# Edits to a nanobody against a Streptococcus sobrinus Fis family regulator

The target was a Fis family transcriptional regulator from Streptococcus sobrinus.

Target sequence (possibly a single domain): MPLVQLNRLVSLIHDNNFSRTNRIIFTYNTNGQDPNQKIYHKIVNTLDCTSIYCRSIEERKSELAMIIPLFLNQINIQCNTSILGFEPDALKEMIDFNWPGNFSQLSSIIKKLALESSSYYITQQQVVAALELERKAMQTNSYYKKTEQLIAEHKSLFEYTQDIVREVLEHNHGNQTKTAKQLGISRTTLWRYLKSK

Starting nanobody, numbered sequentially along the chain: QVQLQESGGGLVQAGGSLRLSCTYSGQISDHSVLGWFRQAPGKERETVATIPYRGDRTQYADAVKGRFTISRDNAKDTVYLEMNSLKPEDTAVYYCASMYLTFGGEPETNWGQGTQVTVSS

A model of the two together, with the target as the first chain:
Amino acid sequence: MPLVQLNRLVSLIHDNNFSRTNRIIFTYNTNGQDPNQKIYHKIVNTLDCTSIYCRSIEERKSELAMIIPLFLNQINIQCNTSILGFEPDALKEMIDFNWPGNFSQLSSIIKKLALESSSYYITQQQVVAALELERKAMQTNSYYKKTEQLIAEHKSLFEYTQDIVREVLEHNHGNQTKTAKQLGISRTTLWRYLKSK
Amino acid sequence: QVQLQESGGGLVQAGGSLRLSCTYSGQISDHSVLGWFRQAPGKERETVATIPYRGDRTQYADAVKGRFTISRDNAKDTVYLEMNSLKPEDTAVYYCASMYLTFGGEPETNWGQGTQVTVSS
């Protein structure tokens, strides 16, 4: 929503006292699409909103043992399954995963496990297999996203090769012989890439 | 709270058949698992057969596969255990149970009173 339209909406709500006759709920994503939180502060300050901060899985890691069975209960209702729980080692695997996709990823994996389970308890083997497939899928998406970033930078292949060579050299603490061996190139080729251009 | 009452136990000769019934009352979750369990003297209670309240994914203990059949009639609020080719080692108290995942995430089991099955040789 453009900021001009947001300002009009906020003013309309404020000037007509809509919050006295209606319950208005805004959802705000902290993923950095609002520089300096301008939209957030405009809404909160103009409308005197009560704010509720929804913590991520990483911020709620200690609660995950309790949250996972609650999600399983909801999945049973939603998908008409009769899963009675996770085996203790299966639950441990779920808790130990870092969940980069947060609660939506967690919910999706629990749903997959419940629908695919051949027993009333989700086993460690099922969880490990599902999480391994999830890791591989995330690696593939990470490579695709990295490729898009490289295209957007408009660097030549030579320039990207120079960046790689410099990065490996830095990790090797300036050892050119080791760096050349690791990259599978001659020292003469290494020197060509290390030049300014 | 779910209440369960078994019936149909008794004395039968080896090779014979029995049909156990379990009537359940009270509020039962659509996501419950219904089951028959048994306990012989001096032994731990063991699973015999299970069936979901909704759906047909039955499970059986190895010792009873091919001989016992679990079924459910939700219109009569009843779960059955058809026991065929009975052996003396099937002698036990048979319990009906309902199992479900609580909102708090722990499995909970409600038990019936039990019915005695005795198989004579």
């Amino acid at each position: 929503m453009p900021l001009v339209q947001l300002n009009r909406l906020v003013s309309l709500i404020h000037d007509n006292n809509f919050s006295r006759t209606n319950r208005i709920i805004f959802t705000y994503n902290t993923n950095g699409q609002d520089p300096n939180q301008k939209i957030y502060h405009k809404i909160v300050n103009t409308l005197d909103c009560t704010s509720i901060y929804c913590r991520s899985i990483e911020e709620r890691k200690s609660e995950l043992a309790m949250i996972i069975p609650l999600f399983l209960n909801q999945i049973n209702i939603q998908c008409n399954t009769s899963i009675l729980g996770f085996e203790p080692d299966a639950l441990k695997e779920m808790i130990d995963f870092n969940w980069p996709g947060n609660f939506s990823q967690l919910s999706s994996i629990i749903k997959k496990l419940a629908l695919e389970s051949s027993s009333y308890y989700i086993t460690q083997q099922q969880v490990v297999a599902a999480l391994e497939l999830e890791r591989k899928a995330m690696q593939t998406n990470s490579y695709y996203k990295k490729t898009e970033q490289l295209i957007a930078e408009h660097k030549s292949l030579f320039e990207y090769t120079q960046d790689i060579v410099r990065e490996v050299l830095e990790h090797n603490h300036g050892n050119q012989t080791k760096t050349a061996k690791q990259l599978g190139i001659s020292r003469t080729t290494l020197w060509r890439y290390l030049k300014s251009k | 709270q779910v209440q369960l009452q078994e019936s149909g136990g008794g004395l039968v000769q080896a090779g014979g058949s029995l049909r156990l019934s379990c009537t359940y009352s009270g509020q039962i979750s659509d996501h419950s698992v219904l089951g028959w369990f048994r306990q012989a003297p001096g032994k731990e209670r063991e699973t015999v057969a299970t069936i979901p309240y909704r759906g047909d994914r039955t499970q059986y203990a190895d010792a009873v596969k091919g001989r016992f059949t679990i079924s459910r009639d939700n219109a009569k609020d009843t779960v059955y255990l058809e026991m065929n080719s009975l052996k003396p080692e099937d002698t036990a108290v048979y319990y009906c149970a309902s199992m479900y995942l609580t909102f708090g995430g722990e499995p909970e089991t409600n038990w019936g009173q039990g019915t005695q099955v005795t198989v004579s040789s």

All structures and binding outcomes here are predictions, with no experimental measurement behind them.

## 1. T50R/R57Y/Y100E

After T50R/R57Y/Y100E, the binder was predicted to bind far more loosely than the starting design, which remained the baseline. In the baseline's CDR2, T50 lay against target Y120, and R57 hydrogen-bonded to Y120 and the S117 backbone. Y100 in CDR3 only grazed target L84. The variant could not be placed reliably, so the responsible edit was unclear.

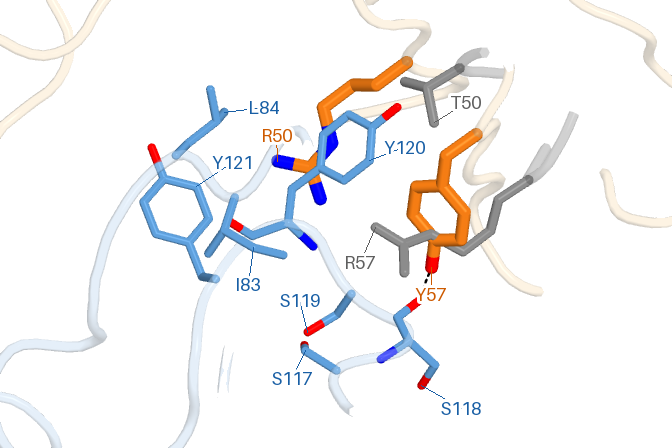
R57Y and T50R near target S117–Y121, with old side chains in gray, new ones in orange and target residues in blue. Here and below, any dashes link polar atoms that lie close in one sampled model; the text goes by what most predictions agree on, which may be fewer bonds.

## 2. F103W/P107T

The F103W/P107T variant was predicted to bind better and became the baseline. Both CDR3 positions had made only glancing contact. The larger indole of W103 rested on target L70, N73 and I77. T107, with polar groups that proline lacks, packed against target L84 and hydrogen-bonded to its backbone and to Y121. The backbone of binder T102 also gained a bond to target N73. Either edit could have contributed.

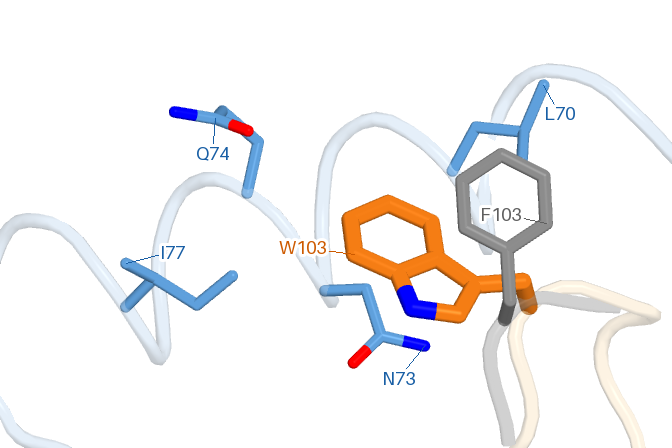
F103W beside target L70, N73, Q74 and I77.

## 3. P52N/Y100N/L101V

Applied to this binder, P52N/Y100N/L101V was predicted to be highly detrimental. Binder P52 and Y100 had been marginal contacts, whereas L101 sat against target L72, N73 and L84. The shorter valine may have covered that patch poorly, but no dependable pose was available to check this.

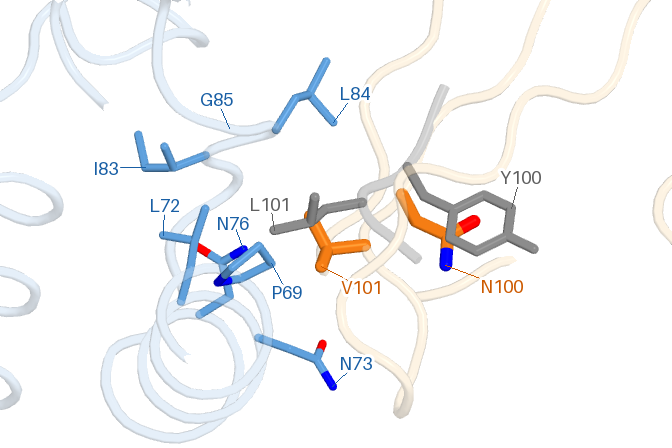
L101V and Y100N near target L72, N73 and L84.

## 4. I51S/L101Y

I51S/L101Y gave a design predicted to bind much more loosely than the baseline. It placed a small polar residue at binder position 51, which had skimmed target Y120, and an aromatic ring where leucine had met target L72, N73 and L84. The modelled complex was too uncertain for contacts to explain the loss.

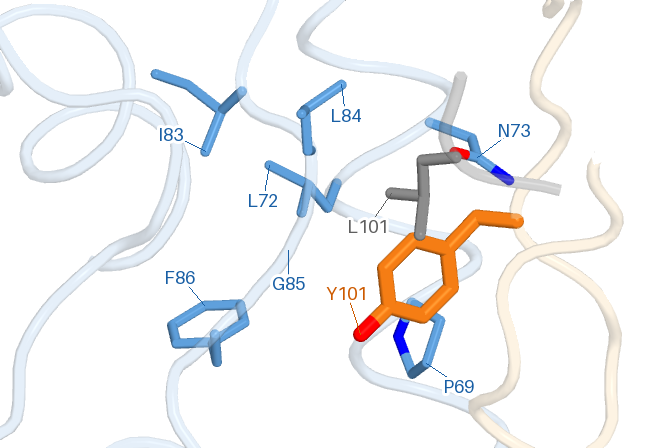
L101Y among target P69, L72, N73 and I83–F86.

## 5. I51M/R57Q/T107N

The I51M/R57Q/T107N variant's computed binding fell far short of the baseline, and its placement was unresolved. Binder I51 had contributed little contact, but R57 had engaged target S117, S118 and Y120, and T107 had bonded to target L84 and Y121. Disturbing both anchors may have been costly.

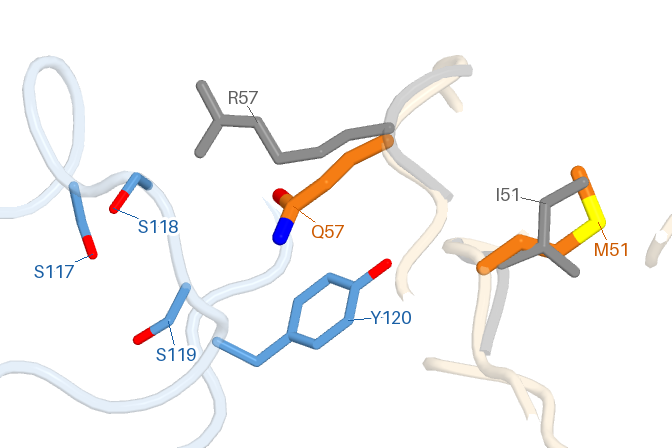
R57Q and I51M, laid onto the earlier design's pose, beside target S117–Y120.

## 6. I51S/P52Q/Q59I

With I51S/P52Q/Q59I applied, binding was expected to strengthen, and all three edits were carried forward. Where proline had hardly reached the target, Q52 hydrogen-bonded to target S82 and the N80 backbone, suggesting that an amide suits this polar loop. I59 gave up glutamine's bond to the target S118 backbone but packed against S119 as well as Y120. S51 remained peripheral. Binder R54 gained a bond to target N80, and R57 added a bond to the target S119 backbone and packing against Y120.

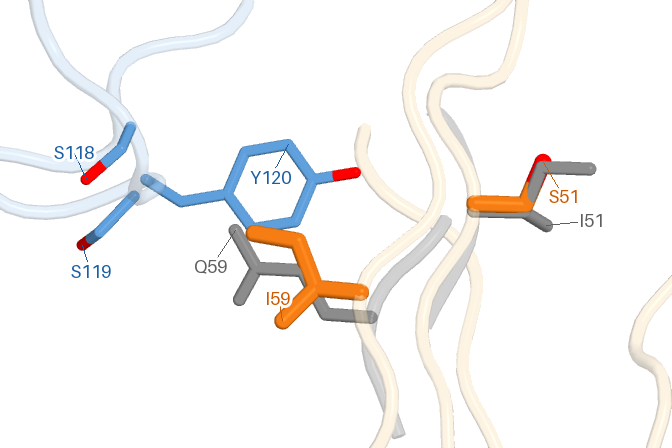
Q59I and I51S near target S118, S119 and Y120.

## 7. R54Y/I59A

After R54Y/I59A, the binder was predicted to bind more loosely. Y54 preserved the bond to target N80, which used the binder's backbone. A59 lost target S119 and scarcely reached Y120. That lost packing seemed the likelier cause, although binder V33 gained contact with target S82.

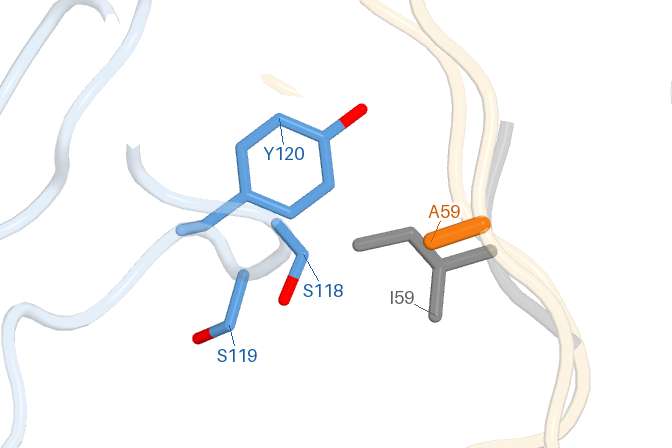
I59A beside target S118, S119 and Y120.

## 8. S32E/T50P/T107L

The S32E/T50P/T107L variant was predicted to bind worse and took a different pose. Leucine lacks the hydroxyl of T107, and the bonds to target L84 and Y121 gave way to packing against E63 and M66. Binder position 50 moved from target Y120 to A65 and M66, and position 32 left the edge of target S82 for a backbone bond to N73. The rearrangement obscured individual effects.

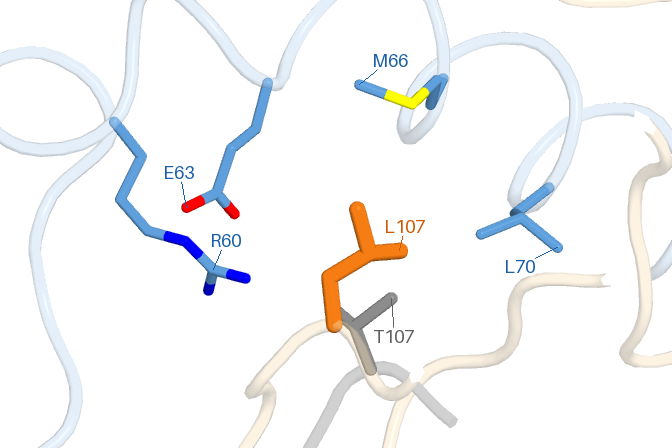
T107L, with the old binder laid onto the new pose, near target R60, E63, M66 and L70.

## 9. S32T/R54F/I59F

S32T/R54F/I59F was predicted to harm binding severely. F54 lost the backbone bond to target N80, and F59 kept target Y120 but not S119. T32, like serine, only brushed target S82. These modest changes did not fully explain so large a decline.

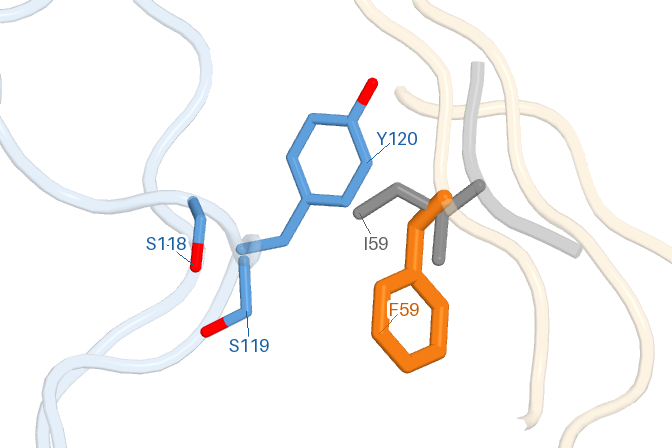
I59F next to target S118, S119 and Y120.

## 10. Q52M/R54T

Q52M/R54T left the design far looser than the baseline in the prediction, without a credible pose. Both binder positions had bonded to target N80, and Q52 also to S82. Methionine is about as long as glutamine but has no amide, so lost hydrogen bonding was a plausible contributor.

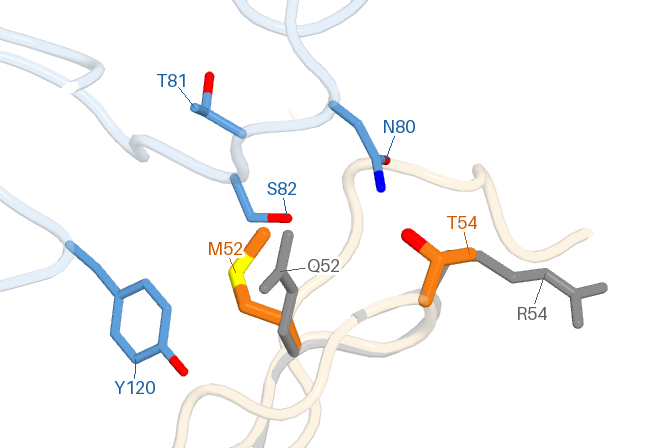
Q52M and R54T, laid onto the earlier design's pose, near target N80–S82 and Y120.

## 11. V33R/R54K/M99E

The V33R/R54K/M99E variant greatly underperformed the baseline in predicted binding and had no reliable placement. Binder V33 in CDR1 and M99 in CDR3 had both covered target L84, with V33 also meeting Y120. Burying charges against this largely nonpolar surface was probably more disruptive than the conservative R54K.

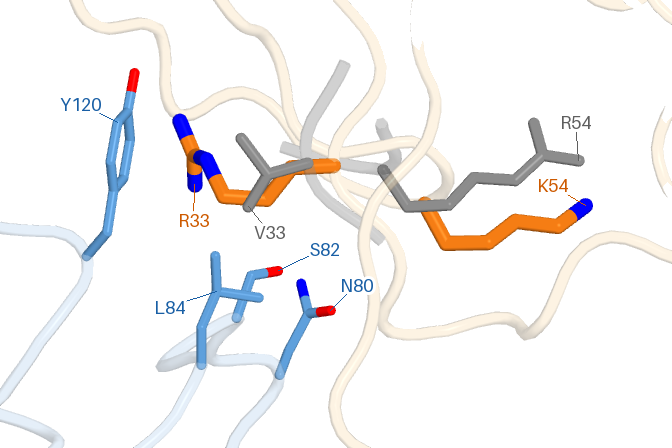
V33R and R54K near target N80, S82, L84 and Y120.

## 12. S51R/R57G/G105N

When S51R/R57G/G105N was applied, modelled binding weakened. G57 surrendered arginine's bonds and packing along target S117–Y120, while R51 stayed marginal. N105 gained packing against target P69, F86 and L91 and a bond to the F86 backbone. However, binder L101 lost its bond to target N73, and W103 lost target I77. The losses apparently outweighed the gains.

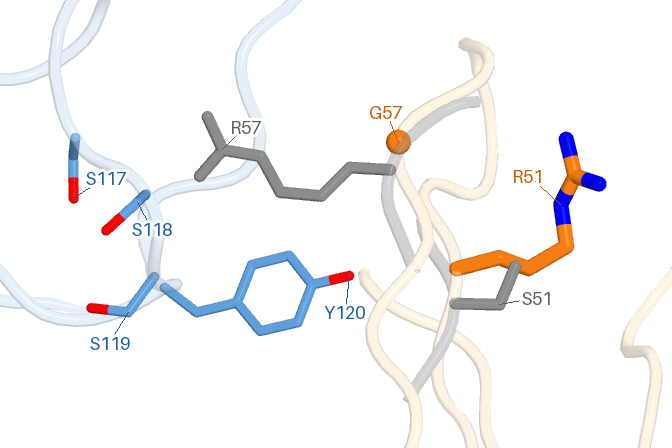
R57G and S51R beside target S117–Y120.

## 13. S32G/T50A/L101Y

After S32G/T50A/L101Y, the binder was predicted to bind more tightly and became the baseline. G32 formed a backbone bond to target S82, perhaps helped by glycine's flexibility, and A50 still met target Y120. Y101 kept target L72 and L84, exchanging N73 for P69 and G85. Binder H31 gained a bond to target N80, while the contacts of I59 with target S119 and T107 with target Y121 lapsed. L101Y had fared poorly in design 4, so its effect probably depended on the surrounding residues.

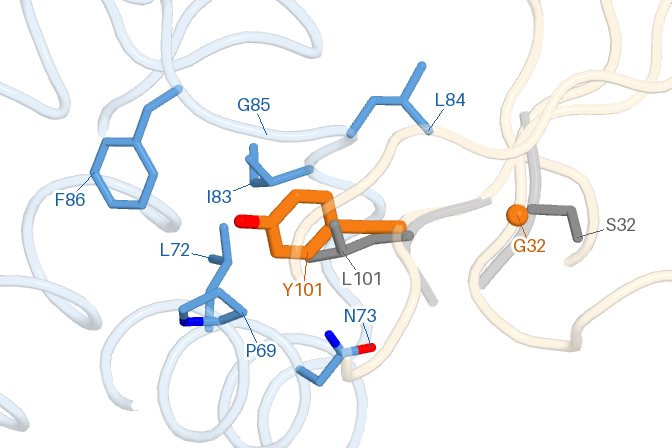
L101Y and S32G with target P69, L72, N73 and I83–F86.

## 14. Q52P/Y101L/T107P

The Q52P/Y101L/T107P variant, which restored three starting residues, was predicted to bind far worse. Proline cannot donate hydrogen bonds, and position 52 lost its bonds to target N80, S82 and Y120, as did position 107 to target L84. L101 regained target N73 but released P69 and G85. Binder H31, G32 and R54 also lost bonds to target N80 or S82, suggesting an interdependent network.

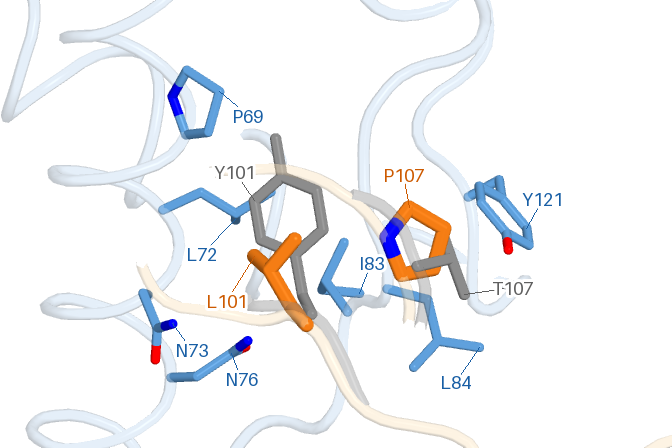
Y101L and T107P near target P69, L72, N73, L84 and Y121.

## 15. H31G/Q52P/I59Q

Applied to the baseline, H31G/Q52P/I59Q was predicted to be strongly unfavorable for binding. Binder H31 had engaged target N76, I77, N80 and S82, but glycine made only faint contact. P52 again lacked glutamine's bonds. Q59 recovered a bond to the target S118 backbone, yet binder R54 lost its bond to target N80, and T102 and W103 lost interactions with target N73. The damage plausibly began at positions 31 and 52.

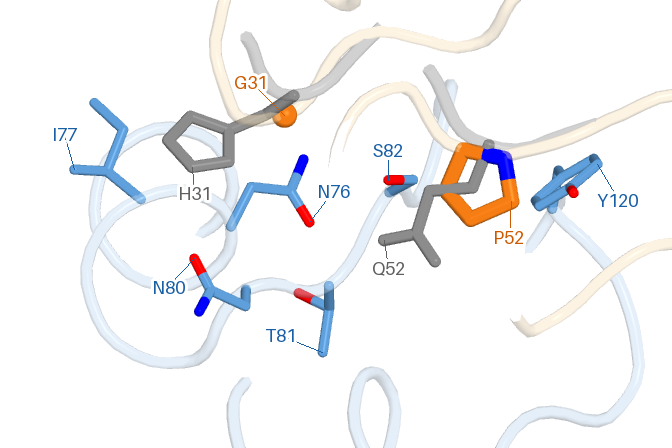
H31G and Q52P near target N76, I77, N80–S82 and Y120.

## 16. G32T/I59Q/Y101L

G32T/I59Q/Y101L produced a design expected to bind much more loosely than the baseline. A branched threonine may have hindered the backbone bond from position 32 to target S82. The other edits altered residues covering target Y120 and the P69 and L84 patch, and without a trustworthy pose the effects could not be separated.

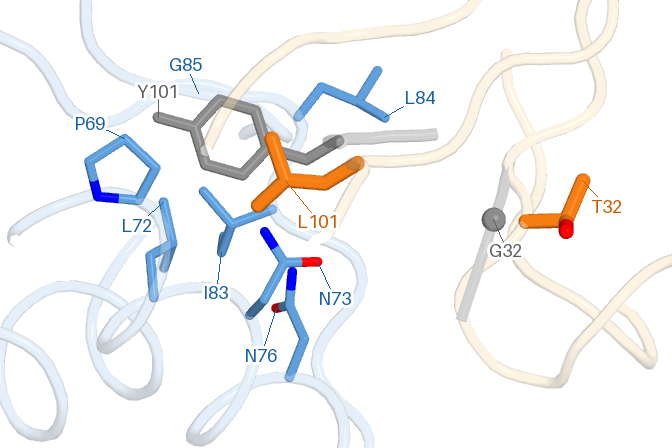
Y101L and G32T, laid onto the earlier design's pose, near target P69, L72, N76 and L84.

## 17. R57Q/I59L/Y101L

The R57Q/I59L/Y101L variant's predicted binding trailed the baseline by a wide margin, and the pose shifted. Binder positions 57 and 59 left the target's S117–Y120 loop, with Q57 meeting target G85 and L59 meeting P69 and L91. L101 moved to target L70 and F71, and binder H31 lost its bond to target N80. This was consistent with R57 anchoring the loop, although no design changed it alone.

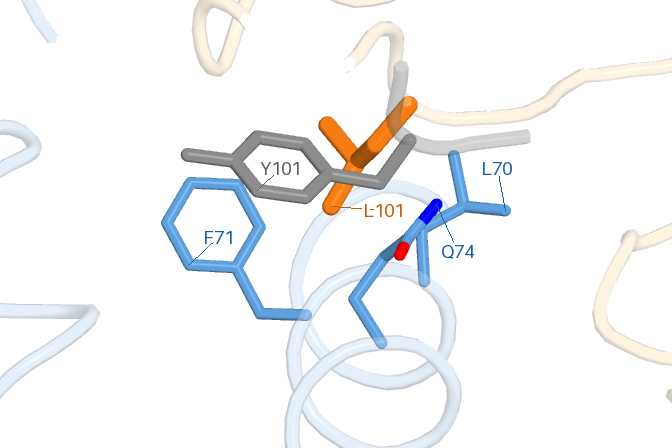
Y101L, with the old binder laid onto the new pose, beside target L70, F71 and Q74.

## 18. Y101L/W103Y

With Y101L/W103Y applied, binding was expected to weaken, so the baseline stood. L101 traded target P69 and G85 for N73, and Y103 kept target L70 and N73 but no longer reached I77. Binder T107 regained its bond to target Y121, which apparently did not compensate for the smaller side chains.

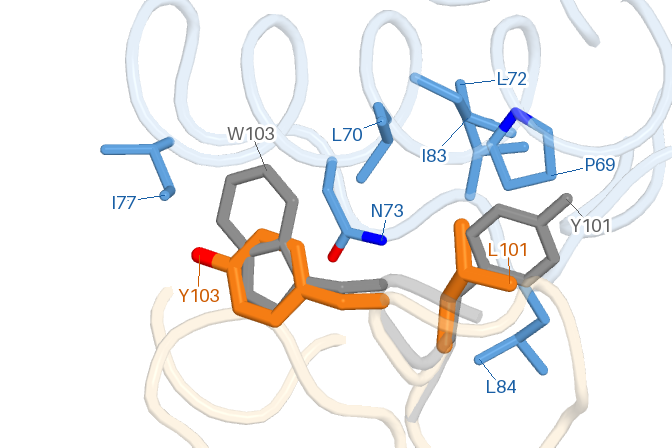
Y101L and W103Y near target P69, L70, L72, N73, I77 and L84.

## Final design and what the predictions favor

Design 13 was the best overall, carrying S32G/T50A/I51S/P52Q/Q59I/L101Y/F103W/P107T. It was predicted to bind far better than the start, with moderate confidence in the modelled interface.

Final sequence: QVQLQESGGGLVQAGGSLRLSCTYSGQISDHGVLGWFRQAPGKERETVAASQYRGDRTIYADAVKGRFTISRDNAKDTVYLEMNSLKPEDTAVYYCASMYYTWGGETETNWGQGTQVTVSS

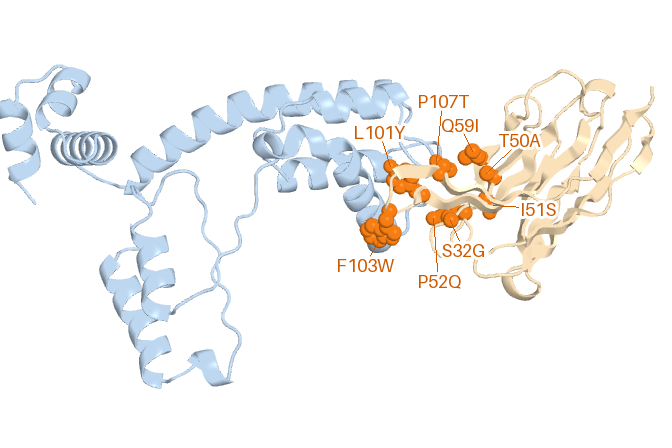
The final complex, with the target in pale blue, the binder in pale orange and side chains that differ from the start as orange spheres.

Because edits always came in groups, preferences at single positions remain inferences. The predictions favored large aromatics in CDR3, with Y101 over target P69, L72, L84 and G85 in the final context, and W103 along target L70, N73 and I77. Target L84 was best covered by the uncharged binder residues V33, M99 and T107. The target's N80–S82 loop called for hydrogen-bonding partners, supplied by binder H31, Q52 and the backbones of G32 and R54. Its S117–Y120 loop was best served by the long, hydrogen-bonding R57, with a small residue at 50 and isoleucine at 59 against target Y120.

The predictions disfavored designs that put charge against target L84, returned proline to binder position 52 or 107, replaced R57, or shrank the side chains at 31, 59, 101 or 103.